Side-chain replacements in a minibinder against a sulfhydryl oxidase

The target was a sulfhydryl oxidase from Neocallimastix californiae, possibly just one domain of it. Its site was mostly helical, with aromatic and aliphatic side chains set among many lysines and arginines. The binder had 63 residues.

Target sequence: MDSTGEEKIENKETNKYNLLHGDVIMPELGDPVVRAELGRATWTLLHSITSRFPENPTEEEADALEQFIFLTARLYPCGDCAKHFQKMLEKIPYSTKTREDASKWICNIHNGANKFLKKDIFDCDKIPERWPCYKCEESNTDDRRFTDNLKLDIL

Starting binder: GLPEFDTLEELKDYLIENEGVSPEDAQEMVDNVAEMNPDDPEEINDAYMYFHLYLSFGLDYYQ

Predicted starting complex, target first:
């Protein structure tokens, strides 16, 4: 690294912040049926991702999930929804350091509306019952990641 | 962009006029907020954020 490496590091961190937290990208989505379908699909994806996340992720993997969630909000194809999603993410404490933390993050976001709607609060300790990891506990180890070597053997 | 509210009555009227919420449902929503902390405008606008996401996102997936 040369003397400008410090500037590259600062610019890279500033660019990452702007990437994750910048202004929403998409316009308003006017059709309420399409908005509802999009929302349901999104929550299914987020719960599925966080429920199958590694129990003990690497720092890079934890960072990837964190970035994915913030980018999902910024890129959400309903701009007014996306703005509120970004605001909500800023208000809700979170961690992606474990599968349990990540799945509870998404669960706590879902519970946010239930409080104001007088709906039952979902017990986030029961997330694995509602959104199972499917065969994650059978691994007997922390790491059952799919590997490129397996893919190369198949080819 | 997005509106901000100083009172629950403003929020209720907005939900009815702009979000297609029935007057009965809108009253129930703001009554629920009033039971928590009705004098805090930050709480009112946080509630609106979640109502908007509920109405737009389908945050009731757990139903």

All structures and binding outcomes here were computed, and none was tested by experiment. Each candidate was made from, and compared with, the best design so far, called the parent.

1. The His52Phe candidate gained predicted binding strength and became the parent. In the binder's third helix, His52 had hydrogen-bonded to target Asp80 and His84. Phenylalanine gave up those bonds and lay against target Cys81 and His84, suggesting that nonpolar ring contact was worth more here.

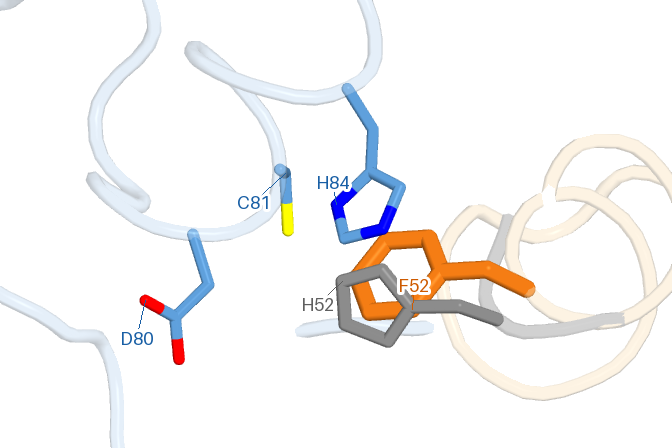
His52Phe beside target Asp80, Cys81 and His84, with the old side chain gray, the new one orange and target residues blue. In every panel, a dashed line is a polar contact in that particular model; a bond that most other predictions lack is treated as absent in the text.

2. Phe57Met, further along that helix, was favorable for predicted binding and was carried forward. Methionine kept the backbone hydrogen bond to target Trp43 and the contacts with Tyr76 and Cys81, but touched less of the target than the ring had. Its flexible chain may have fitted more comfortably.

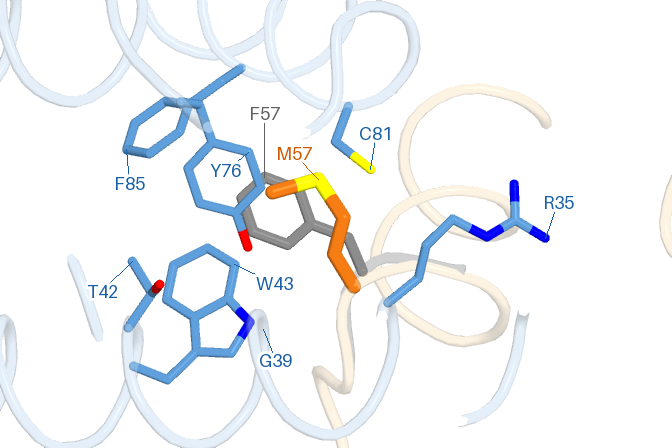
Phe57Met with target Trp43, Tyr76, Cys81 and Phe85.

3. Gly58Glu brought a loss of predicted affinity. This loop glycine had only grazed the target, whereas glutamate reached target Ala36 and formed a salt bridge with Arg40. Those gains did not explain the result; perhaps the turn out of the helix needed glycine's backbone freedom.

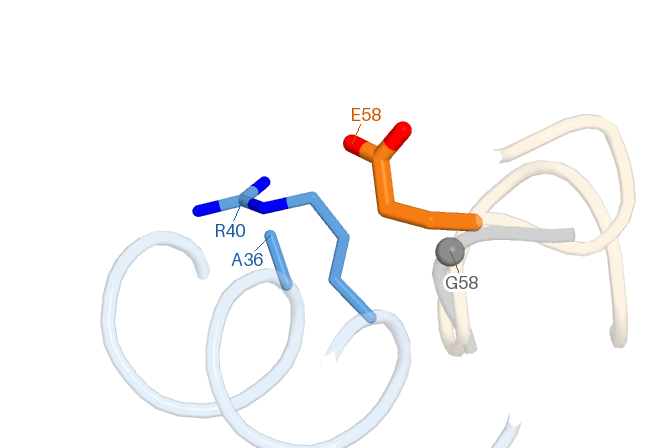
Gly58Glu with target Ala36 and Arg40.

4. Leu59Arg + Asp60Glu greatly destabilized the modelled complex, leaving no reliable pose. In the binder's final loop, Leu59 had nestled against target Trp43, Ile109 and His110, while Asp60 paired with target Arg40. Burying a charge seemed the likelier problem, but neither replacement was tried alone.

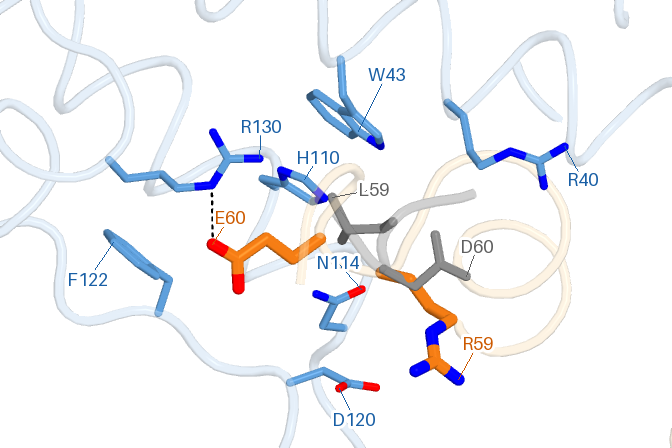
Leu59Arg + Asp60Glu with target Arg40, Trp43 and His110.

5. Checked in silico, Met36Ile + Glu43Val looked like an upgrade and became the parent. In the second helix, isoleucine added target Phe116 to methionine's contact with Lys115. In the third, valine touched Phe116 as glutamate had, and binder Val33 joined them. A more nonpolar surround probably suited that ring, though the credit could not be divided.

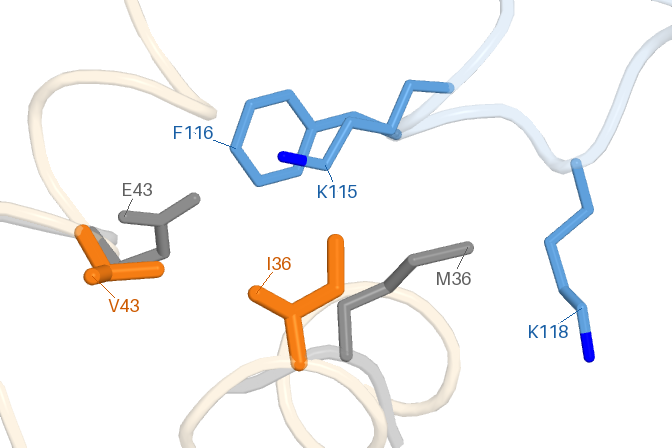
Met36Ile + Glu43Val with target Lys115, Phe116 and Lys118.

6. The Glu35Arg candidate showed reduced predicted binding. A salt bridge from the second helix to target Lys118 gave way to two neighboring positive charges, which presumably repelled each other. Binder Asn32 also lost its hydrogen bond to the backbone of target Phe116.

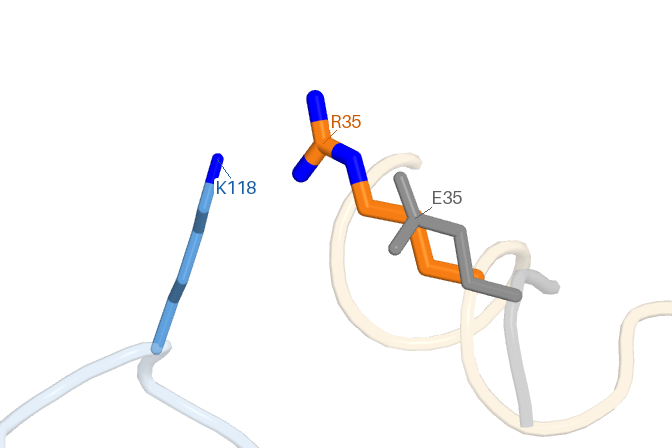
Glu35Arg with target Lys118.

7. With Asn32His + Tyr54Asp, the predicted interaction lost much of its strength, and no dependable pose emerged. Asn32 had supplied that backbone hydrogen bond, and Tyr54, in the third helix, had rested on target Leu117 and Lys119. Either a bulkier hydrogen-bonding group or the loss of a ring could have been responsible.

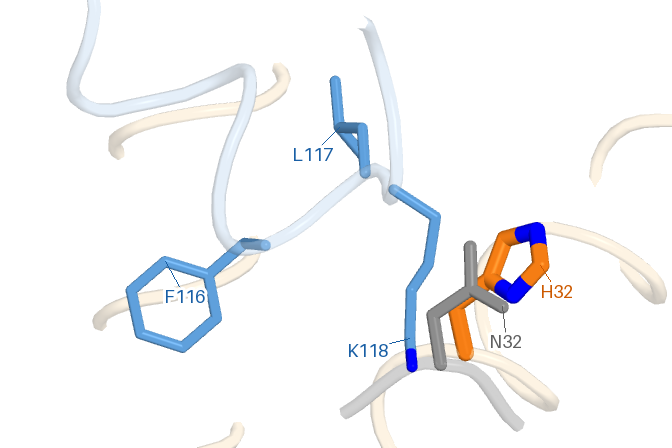
Asn32His with target Phe116, Leu117 and Lys118.

8. Met57Glu was highly unfavorable in the prediction, and the binder could not be placed with confidence. In the parent, methionine sat among target Tyr76, Cys81 and Phe85. A carboxylate there would likely have shed water without finding a compensating charge.

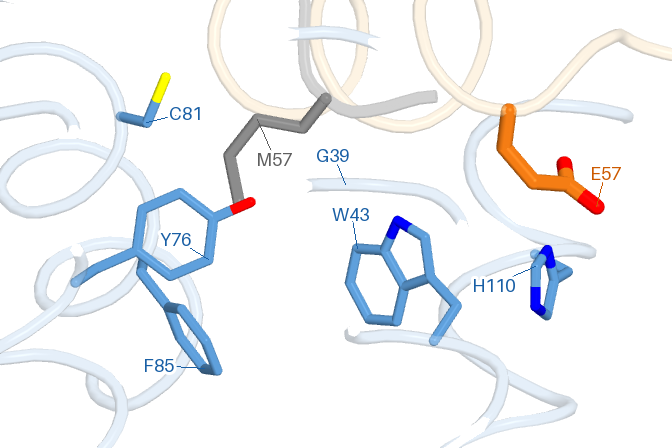
Met57Glu, laid onto the parent's pose, with target Trp43, Tyr76, Cys81 and Phe85.

9. Tyr48Val led to a large loss of predicted affinity and an uncertain pose. Tyrosine had touched only target His84, which hardly explained so large an effect. Valine, shorter and less suited to helices, may also have unsettled the third helix.

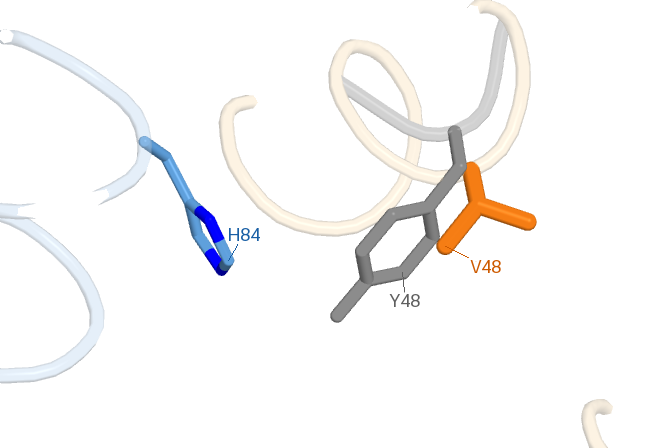
Tyr48Val with target His84.

10. Ile36Lys + Tyr62Phe sharply destabilized the predicted complex. Lysine still touched target Lys115 and Phe116, but brought positive charge to an already basic area. Near the binder's end, Tyr62 had met target His47, His110, Arg130 and Trp131; phenylalanine kept only Trp131. Both replacements may have contributed.

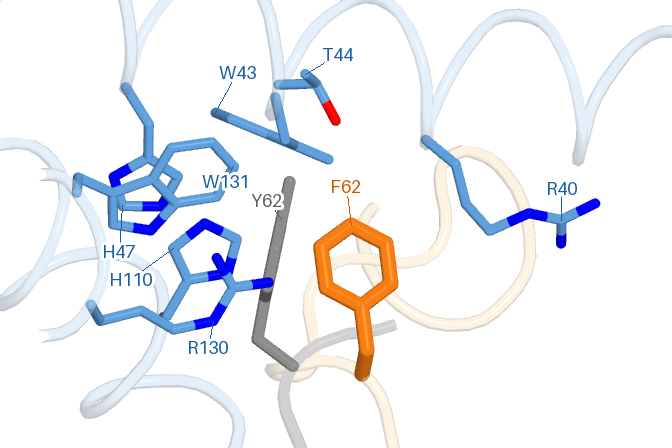
Tyr62Phe with target His47, His110, Arg130 and Trp131.

11. On computation, Leu2Gly looked like a downgrade. From the binder's opening loop, leucine had leaned on target Lys83, His84 and Lys87, while glycine made no lasting contact. Lysine's hydrocarbon stem can serve as a packing surface, and covering it apparently helped.

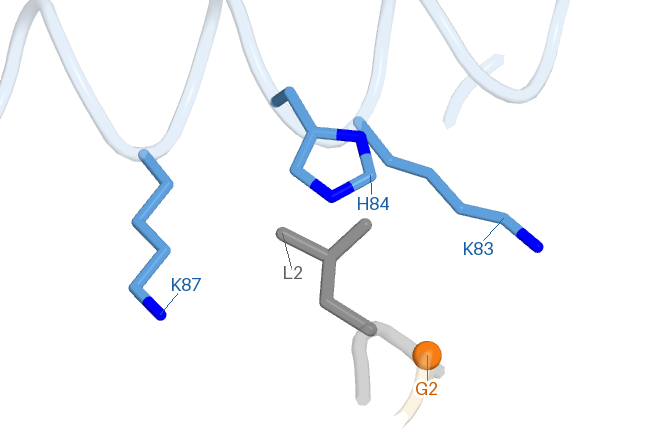
Leu2Gly with target Lys83, His84 and Lys87.

12. The Phe52Leu candidate showed greatly reduced predicted binding, with no trustworthy pose. Phenylalanine had covered target Asp80, Cys81 and His84. Since leucine is also nonpolar, and histidine had supported a pose in the starting design, a flat ring seemed to matter here.

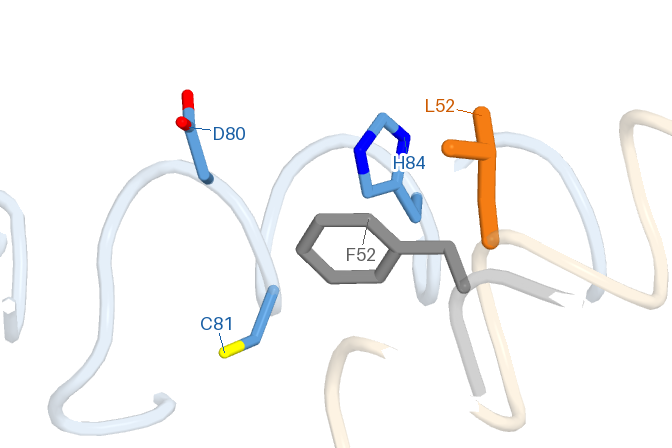
Phe52Leu with target Asp80, Cys81 and His84.

13. The modelled interaction of Tyr48Lys + Phe52Ser was far weaker than the parent's, and its geometry was unresolved. The pair removed two rings that had flanked target His84. This agreed with the earlier single replacements at these positions, without showing which mattered more.

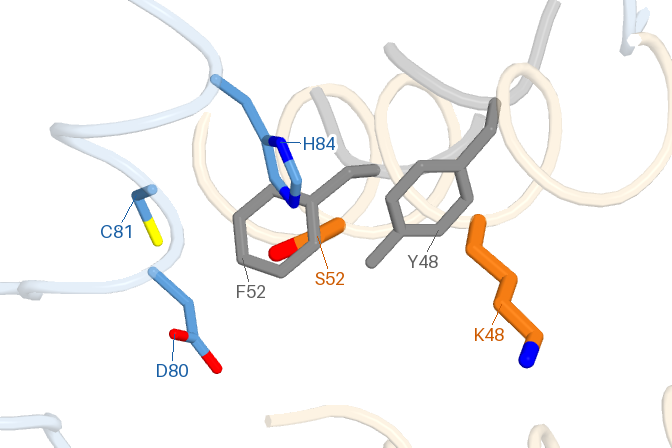
Tyr48Lys + Phe52Ser with target Asp80, Cys81 and His84.

14. Glu35Leu + Ile36Val was unfavorable for predicted binding. Leucine touched target Lys118 but could not form glutamate's salt bridge, while valine kept isoleucine's contacts with target Lys115 and Phe116. The missing charge pair was a plausible cause, although the smaller valine could not be excluded.

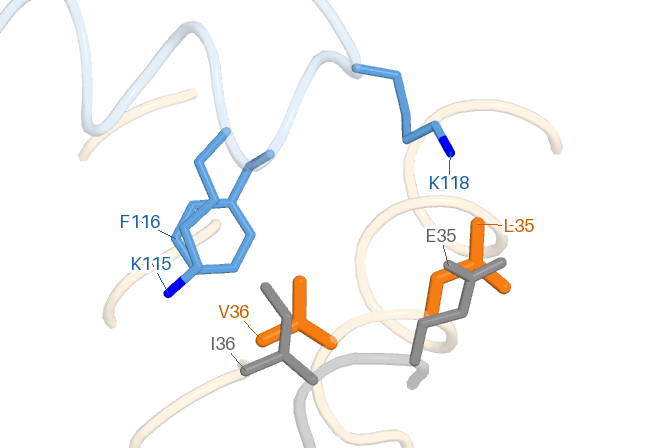
Glu35Leu + Ile36Val with target Lys115, Phe116 and Lys118.

15. Glu42Trp + Tyr62Ser gave a steep drop in predicted affinity. At position 42 in the third helix, both side chains merely brushed target Lys91. Serine, however, lost all of tyrosine's steady contacts with target His47, His110, Arg130 and Trp131, making it the likelier cause.

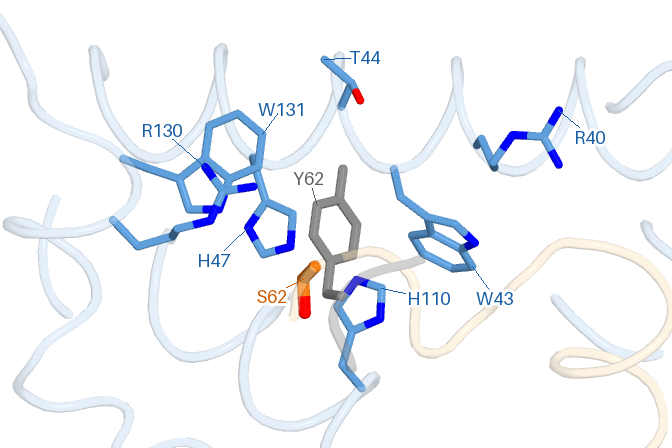
Tyr62Ser with target His47, His110, Arg130 and Trp131.

16. Phe51Ile + Tyr62Phe strongly destabilized the computed complex. In the third helix, Phe51 had lain against target Phe116 and Leu117; isoleucine scarcely reached Leu117. Phe62 shifted toward target Cys107 and Phe122, keeping His47 and His110. Lost ring contact or the missing hydroxyl could each have mattered.

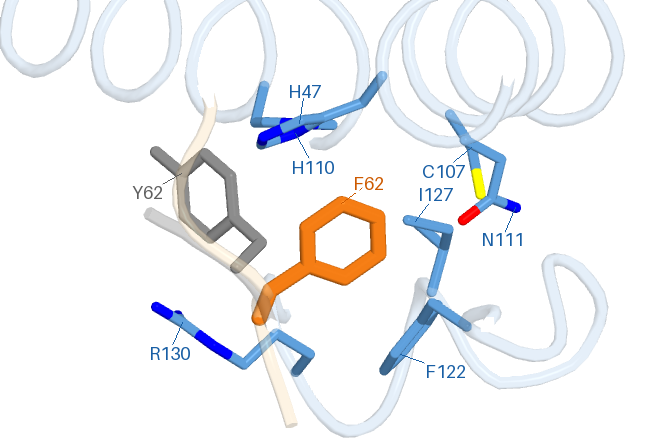
Tyr62Phe with target His47, Cys107, His110 and Phe122.

17. In silico, Gln63Thr looked like a wash, so the parent stayed. The terminal glutamine had hydrogen-bonded to target Asn114 and touched Lys119, whereas threonine only skimmed target His110, Arg130 and Trp131. Contacts from a mobile chain end may have been worth little.

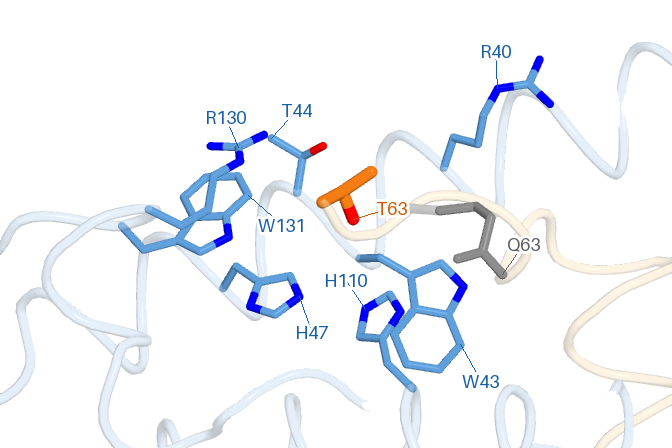
Gln63Thr, with the parent laid onto the new pose, near target His110, Arg130 and Trp131.

18. The Glu35Lys + Leu53Lys candidate showed much weaker predicted binding and no credible pose. One lysine replaced the acidic partner of target Lys118, and the other replaced a third-helix leucine that had touched target Met88. Repulsion and charge burial were both plausible, but could not be separated.

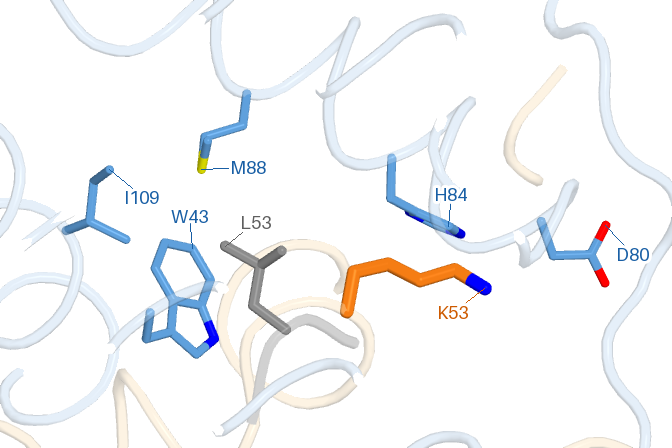
Leu53Lys, laid onto the parent's pose, with target Trp43, Asp80, His84, Met88 and Ile109.

The best design was candidate 5, carrying Met36Ile + Glu43Val + His52Phe + Phe57Met. Its predicted binding was far better than that of the start, and its interface was modelled with confidence.

Final binder: GLPEFDTLEELKDYLIENEGVSPEDAQEMVDNVAEINPDDPEVINDAYMYFFLYLSMGLDYYQ

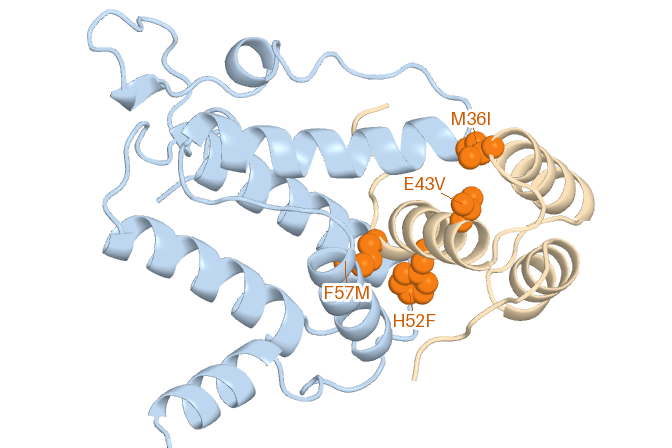
The whole final complex, with the target pale blue, the binder pale orange and the side chains that differ from the start as orange spheres.

The predictions favored a largely nonpolar third helix, with rings at binder positions 48 and 52 beside target His84 and methionine at 57 against target Tyr76, Cys81 and Phe85. At the edges, they favored binder Leu2 on the target's lysine stems, an acid at 35 opposite target Lys118, and glycine over glutamate at 58. Binder position 63 tolerated a change.

Evidence from paired replacements was less certain. It favored nonpolar side chains at binder positions 36 and 43 around target Phe116, and keeping binder Asn32, Phe51, Leu53, Tyr54, Leu59 and Tyr62. Overall, the predictions argued against charges in the nonpolar patches, positive groups facing the target's lysines, and swapping interface rings for short aliphatic or polar side chains.